Student: Which surface of the target does this nanobody cover?

Tutor: The target is a thiol reductase thioredoxin from Halobacteriales. The nanobody covers the tryptophan beside its active-site cysteines, a neighboring acidic stretch, and a loop with exposed backbone. All the structures and binding effects we discuss come from computation, not measurement.

Student: Here is the target: MSVSLMDFHADWCGPCKTQDPILDELKNDWGDRFDLEKVNVDEEQDVANEYQVRSLPTLIVENDDGVVERFVGVTQREDIEDALERAGA

And the starting nanobody: EVQLQESGGGLVQAGGSLRLSCAASGRTDSIFFMGWFRQAPGKEREFVAEIEWSGGATYYADSVKGRFTISRDNAKNTVYLQMNSLKPEDTAVYYCAARENPYTIYLYWGQGTQVTVSS

The predicted pose of the binder on its target:
């Protein structure tokens, strides 16, 4: 089961800067258990539209079966970890 | 519903200046930020600058700091982009955009105005 965490962000997004170190530590600790994909919503508008992202930061946890969880706003590590485990990571 | 109309684009020599304008109409009471983006041929659209509508706080991309200034005239529902010390790399279609909340992405866009900087 492939598991990804999508991090939707933009250059103007102050709270995204608060989210970044949380994701960096998580990826460092979990390694290859999931893929971290960063999506700049102003550069990749079609991806943001596909996932209906309207607010930042937004995190989406996805596996081979589709979207498992969606978080809007700065999200704590524990909530992200729970979603990754539910996705099969 | 917010409508945005850019003006002021044109051809200018490197080192020159241009001033872009963007007039907002419709439900302008819903605007929280207005900003400028640009897109050169074959490149992705990039953020240039934004200004908070009521408070006037500004934020700039690193590539334009010190050369470009965003400003607003709330009475005219208009934002401006003063572009100084223009370089050929600044050649692009410039888009005005608006967002309704501090966390909402830019959803309202103008049609764009061409800026061409010749050497």
């Amino acid at each position: 089961m492939s598991v990804s965490l999508m991090d939707f962000h933009a250059d103007w997004c102050g709270p995204c800067k608060t989210q970044d170190p949380i994701l960096d530590e998580l990826k460092n600790d979990w390694g290859d258990r999931f893929d971290l994909e960063k999506v700049n919503v102003d550069e990749e508008q079609d991806v943001a539209n596909e996932y209906q992202v309207r607010s930042l930061p937004t995190l989406i946890v996805e596996n081979d079966d589709g979207v498992v969880e969606r978080f809007v706003g700065v999200t704590q590590r524990e909530d992200i970890e729970d979603a990754l485990e539910r996705a099969g990571a | 519903e917010v409508q945005l109309q850019e003006s002021g684009g044109g051809l200018v020599q490197a080192g020159g200046s241009l001033r872009l304008s963007c007039a907002a109409s419709g439900r302008t009471d819903s605007i929280f930020f207005m900003g400028w983006f640009r897109q050169a041929p074959g490149k992705e659209r990039e953020f240039v600058a934004e200004i908070e509508w009521s408070g006037g706080a500004t934020y700039y991309a690193d590539s334009v700091k010190g050369r470009f200034t965003i400003s607003r005239d709330n009475a005219k529902n208009t934002v401006y982009l003063q572009m100084n010390s223009l370089k050929p790399e600044d050649t692009a279609v410039y888009y005005c955009a608006a967002r309704e909340n501090p966390y909402t992405i830019y959803l309202y866009w103008g049609q764009g105005t061409q800026v061409t900087v010749s050497s």

With each chain numbered sequentially, rather than by an antibody scheme, what does E50W+I105V do to the binder?

Tutor: E50, in CDR2, only grazes target W12. I105, in CDR3, rests against target W12, V41, R54 and L56 and forms a backbone hydrogen bond with R54. The variant is expected to be a much weaker binder than the start, which remains our template, the best design so far. No reliable pose emerges, so contacts cannot tell us which swap is responsible.

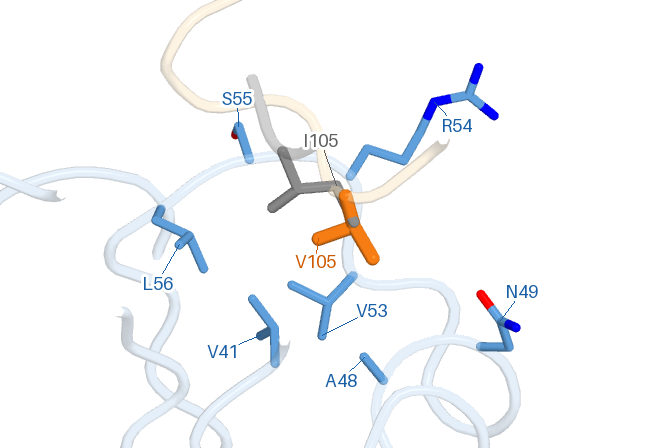
I105V near target V41, R54 and L56, with the old side chain gray, the new one orange and target residues blue. Dashes in these pictures mark polar contacts in a single prediction; some don't hold up in repeat predictions, and the text doesn't count them.

Student: What about L107D?

Tutor: L107, in CDR3, lies against target R54. The swap is predicted to destabilize the complex and is dropped. D107 does form a salt bridge with that arginine, but an exposed charge pair may not repay the cost of shedding water and losing leucine's nonpolar contact.

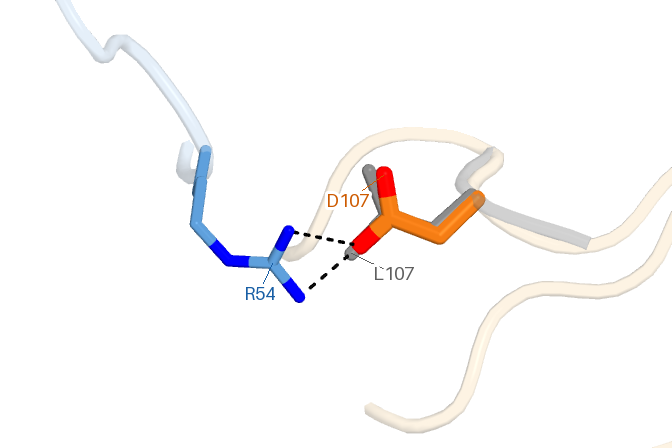
L107D beside target R54.

Student: How does P102E+T104S fare?

Tutor: Both are in CDR3, where P102 brushes target W12 and T104 lightly touches target W12, R54 and S55. This variant outperforms the template in silico and replaces it. E102 now meets target P15, while S104 keeps the same faint contacts. The new packing or a less constrained loop may help, though neither swap can be credited alone.

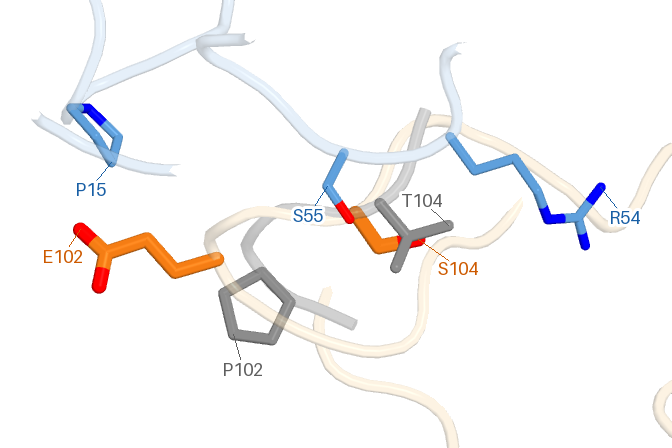
P102E+T104S with target P15, R54 and S55.

Student: And S30I+A57S?

Tutor: S30 in CDR1 and A57 in CDR2 have no lasting contact with the target. Predicted binding is essentially unchanged, so the template stays. The new side chains make no steady contact either, which probably explains the indifference.

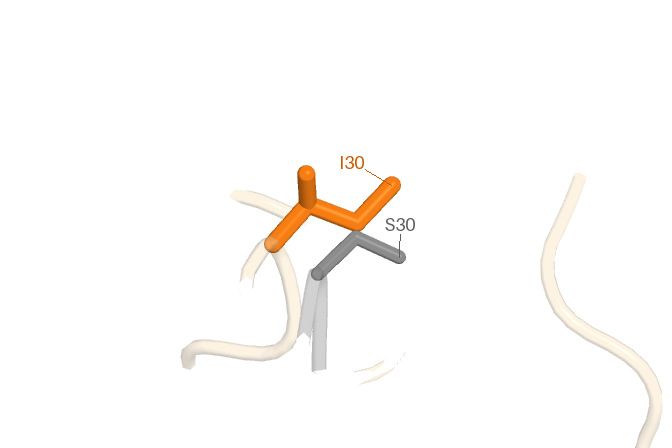
S30I, with no target residue near enough to draw.

Student: What happens with S104I+Y106F?

Tutor: In CDR3, S104 skims target W12, R54 and S55, and Y106 leans on W12. The pair is predicted to destabilize the complex severely and is set aside. There is no trustworthy pose to inspect. A branched isoleucine might crowd the loop, or the tyrosine hydroxyl might matter.

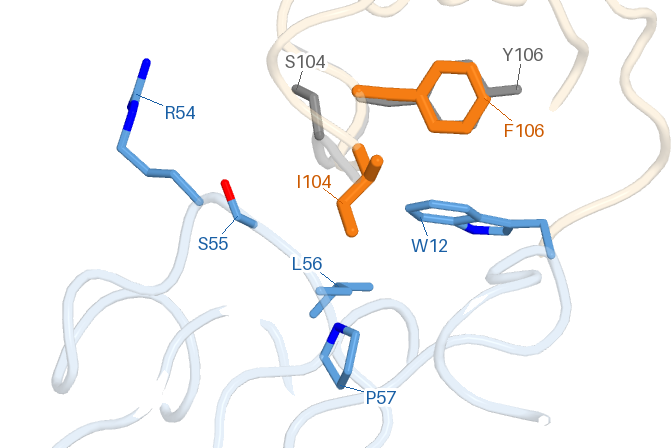
S104I+Y106F laid onto the template's pose, near target W12, R54 and S55.

Student: What does I105L do by itself?

Tutor: I105 sits against target W12, R54 and L56, with its backbone bonded to that of R54. Leucine underperforms in silico, so isoleucine stays. L105 keeps those contacts, but binder L107 loses its packing against target R54. Moving a side-chain branch by one carbon seems enough to disturb a neighbor.

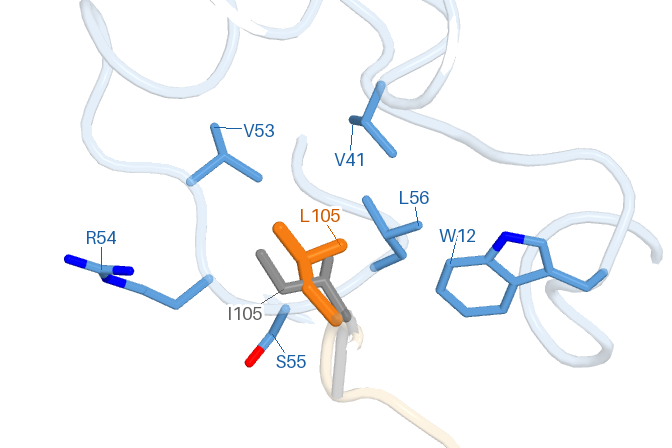
I105L among target W12, R54 and L56.

Student: What of E50P+Y59F, both in CDR2?

Tutor: E50 just reaches target W12, while Y59 packs against that ring and hydrogen-bonds to the backbone of target D11. A far weaker binder is expected, and the template is unchanged. P50 has no steady contact, F59 keeps only the packing, and framework R45 loses its hydrogen bond to target Q45. Phenylalanine lacks the bonding hydroxyl, a plausible cost, but the two effects are not separated.

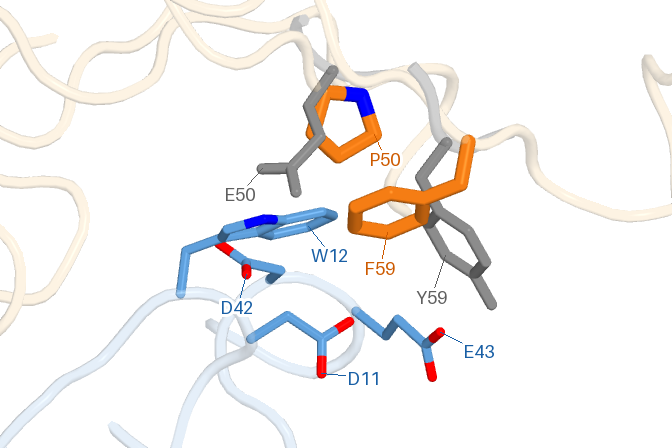
E50P+Y59F near target D11, W12, D42 and E43, with the old binder laid onto the new pose.

Student: And N101D?

Tutor: N101 is in CDR3 but makes no stable target contact. The variant comes out level with the template in silico and is not adopted. D101 is similarly unengaged. The bond from binder R45 to target Q45 disappears here too, suggesting that it contributes little.

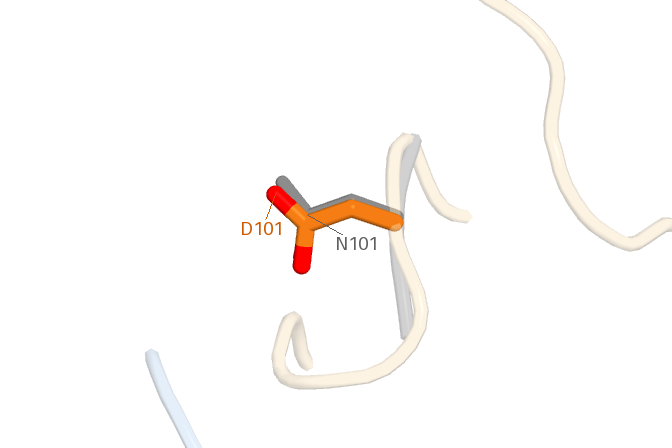
N101D, with no target residue within drawing range.

Student: What does F32D do?

Tutor: F32, in CDR1, has no persistent contact with the target. The swap is predicted to stabilize the complex, so it joins E102 and S104 in the template. D32 has no steady partner on the target either, and the contacts leave this gain unexplained.

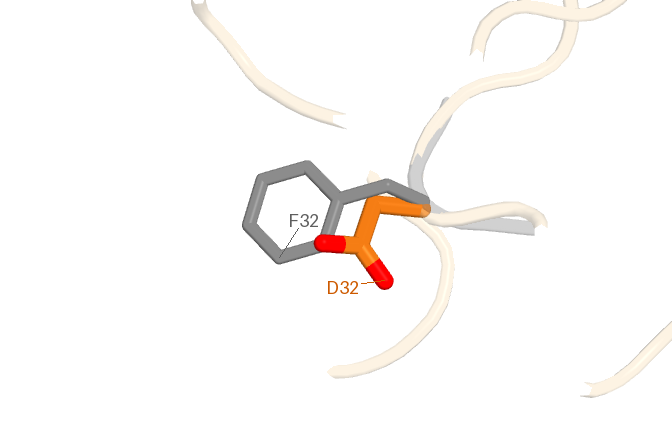
F32D, with no target residue close enough to show.

Student: How about E50P+I105T?

Tutor: E50 still grazes target W12, and I105 contacts target W12, R54 and L56. This variant is expected to be a stronger binder and becomes the template.

The pose shifts. P50 packs against target W12 and D42. T105 leaves W12 and lies along target V41 and V53 through L56, keeping the backbone pairing with R54 and adding hydrogen bonds to the backbone of V53 and R54. Binder F33 takes over from F47 against target W12, binder R45 trades target Q45 for a salt bridge with D46, and binder Y59 releases target D11. Threonine branches like isoleucine but carries a hydroxyl, which probably suits exposed backbone. Since E50P also appeared in a poor variant, its value seems to depend on its company.

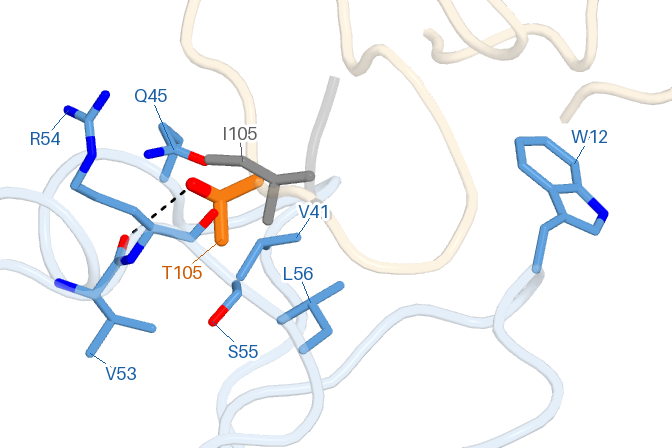
I105T beside target V41, V53, R54 and L56.

Student: What comes of P50K+T105W?

Tutor: P50 rests on target W12 and D42, and T105 bonds to the backbone of target V53 and R54. Replacing both underperforms badly in silico, so both stay. No dependable pose is found. The larger side chains may simply not fit, even though lysine could in principle complement the nearby acid.

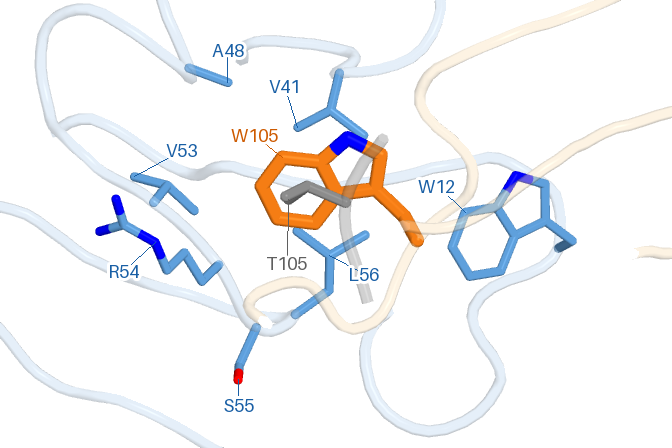
T105W with target W12, V41, V53 and R54.

Student: And Y59S+S104L?

Tutor: Y59 now packs against target W12 and E43 and hydrogen-bonds to E43, while S104 brushes target R54, S55 and L56. The prediction is a greatly destabilized complex, and neither swap is kept. With the pose uncertain, lost aromatic packing and crowding at binder position 104 are only candidate explanations.

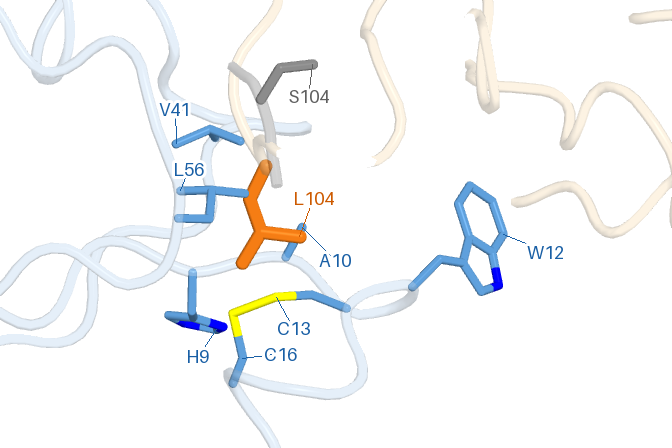
S104L laid onto the template's pose, near target W12, C13, C16 and L56.

Student: What about Y59D+S104W at the same positions?

Tutor: Again the tyrosine starts against target W12 and E43, and the serine lightly touches the target's R54 loop. This too is expected to be a much weaker binder and is discarded. It has no convincing pose. Aspartate might be repelled by the target's acids, and tryptophan may need more room than serine leaves.

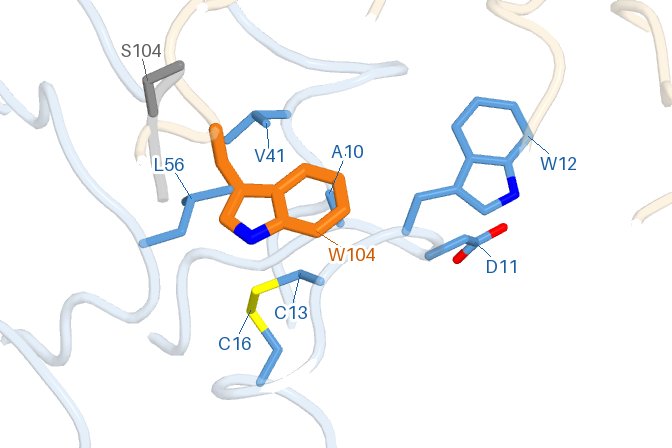
S104W laid onto the template's pose, near target D11, W12, C13 and C16.

Student: How does E52S turn out?

Tutor: E52, in CDR2, lies against target W12. Serine underperforms by a wide margin in silico, so glutamate remains. S52 makes no steady contact, and the pose shifts: binder F33 leaves target W12, binder F47, R99 and T105 meet it instead, and the salt bridge from binder R45 to target D46 breaks. Glutamate's longer side chain probably braces the tryptophan and helps set the orientation.

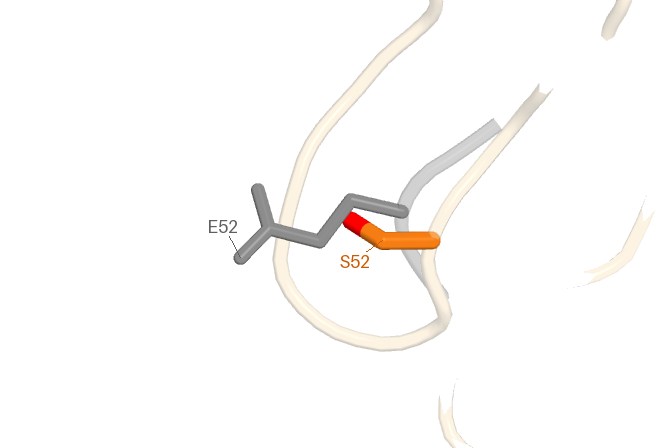
E52S, with the old binder laid onto the new pose and no target residue near enough to draw.

Student: What if P50E restores the original residue?

Tutor: P50 contacts target W12 and D42. The reversal is predicted to destabilize the complex, so proline is retained. E50 hardly reaches W12, and the pose moves back toward the earlier arrangement: binder F47 regains target W12 and binder Y59 regains target D11, while binder F33 and R45 lose their newer contacts. This isolates a benefit of proline in this template, perhaps because its compact ring packs well without putting a negative charge near target D42.

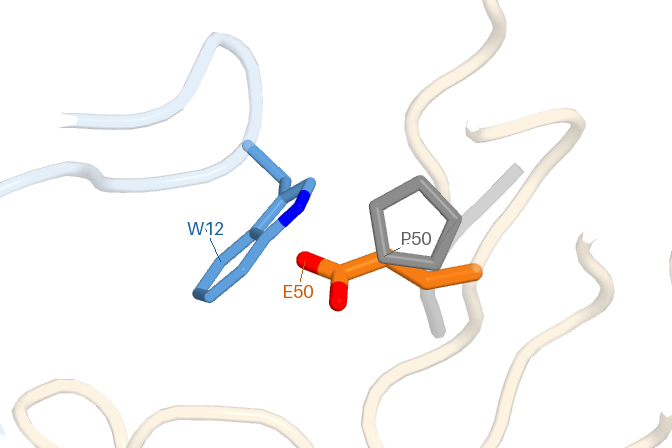
P50E beside target W12, with the old binder laid onto the new pose.

Student: And Y59K?

Tutor: Y59 touches target W12 and E43, with a hydrogen bond to the latter. Lysine is expected to give a weaker binder and is not carried forward. K59 forms salt bridges with target D11 and E43 but loses W12. Elsewhere, binder F47 gains target D42 and binder T105 loses target S55. Aromatic packing appears to be worth more here than matching charges.

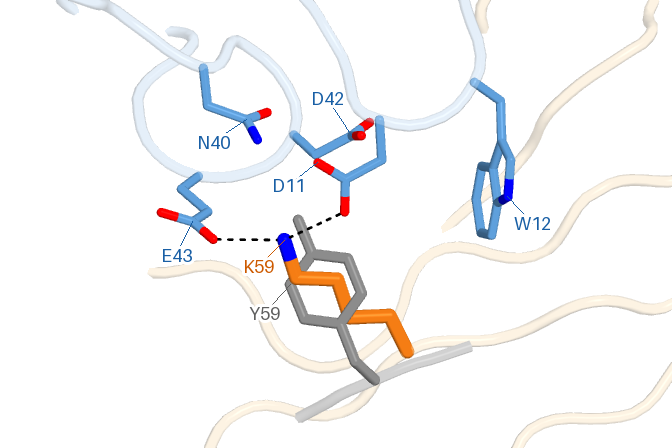
Y59K with target D11, W12 and E43.

Student: What does T105L+L107D do?

Tutor: T105 packs along the target's V53 to L56 loop and bonds to its backbone, and L107 rests on target R54. In silico the variant underperforms heavily, leaving the template as it is. In a shifted pose, L105 touches target W12, R54, S55 and L56 without any hydrogen bonds, and D107 finds no steady partner. Binder F37 and F47 replace F33 on target W12. Losing the backbone bonds is a likely cost, though both new residues were also unfavorable singly in earlier templates.

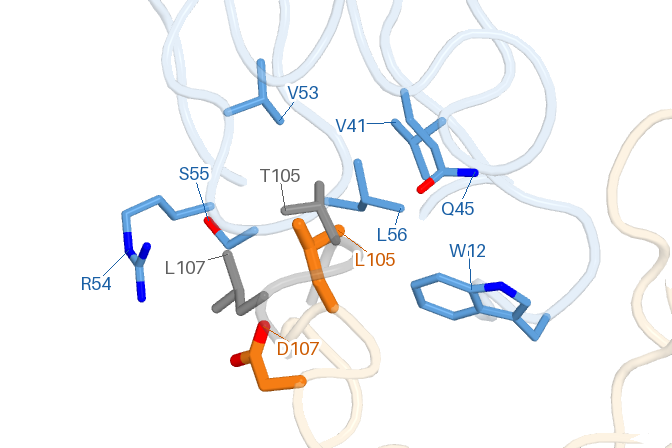
T105L+L107D near target W12, V53, R54 and L56.

Student: What about E102Y+S104L?

Tutor: E102 hydrogen-bonds to the backbone of target G14 and packs against P15, while S104 skims target R54, S55 and L56. The pair is predicted to destabilize the complex sharply and is rejected. No pose is reliable. Every variant with a large residue at binder position 104 shares this fate, which suggests crowding, but each also carries a second swap.

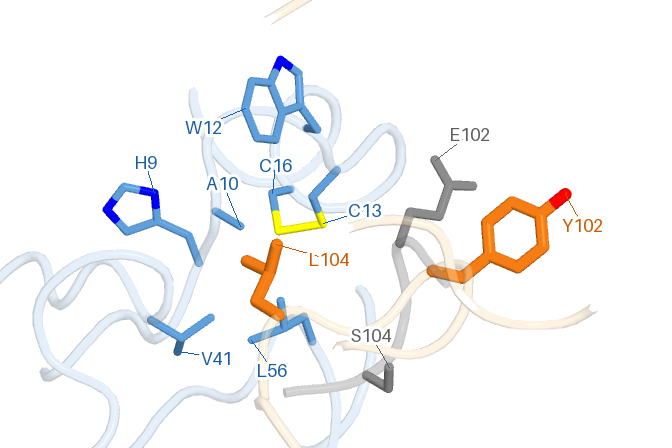
E102Y+S104L laid onto the template's pose, near target W12, C13, C16 and L56.

Student: Which design is best overall?

Tutor: The one carrying F32D+E50P+P102E+T104S+I105T. It is expected to be a much stronger binder than the start, and its interface is modelled with confidence. Its sequence is: EVQLQESGGGLVQAGGSLRLSCAASGRTDSIDFMGWFRQAPGKEREFVAPIEWSGGATYYADSVKGRFTISRDNAKNTVYLQMNSLKPEDTAVYYCAARENEYSTYLYWGQGTQVTVSS

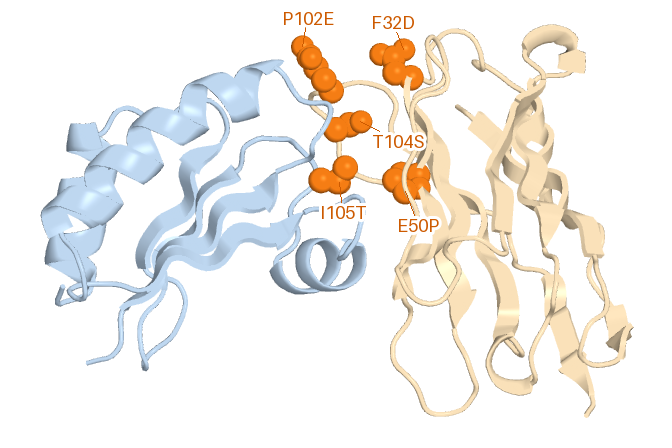
The whole final complex, with the target pale blue, the binder pale orange and side chains that differ from the start as orange spheres.

Student: So what does this target want from a binder?

Tutor: The predictions favor surrounding target W12 with binder F33, P50, E52, A57 and Y59. Single swaps support a compact proline at 50, glutamate's reach at 52 and an aromatic tyrosine at 59.

They also favor a CDR3 that bonds to exposed backbone: binder E102 to target G14, Y103 to target L56, and a small, hydroxyl-bearing T105 to target V53 and R54, with nonpolar L107 against that arginine. Along the acidic stretch, binder R99 and Y106 engage target D42, and binder R45 pairs with target D46. Aspartate is preferred at binder position 32, for no evident reason.

They argue against leucine at 105, probably against bulk at 104, and against giving up packing at 59 or 107 for a salt bridge.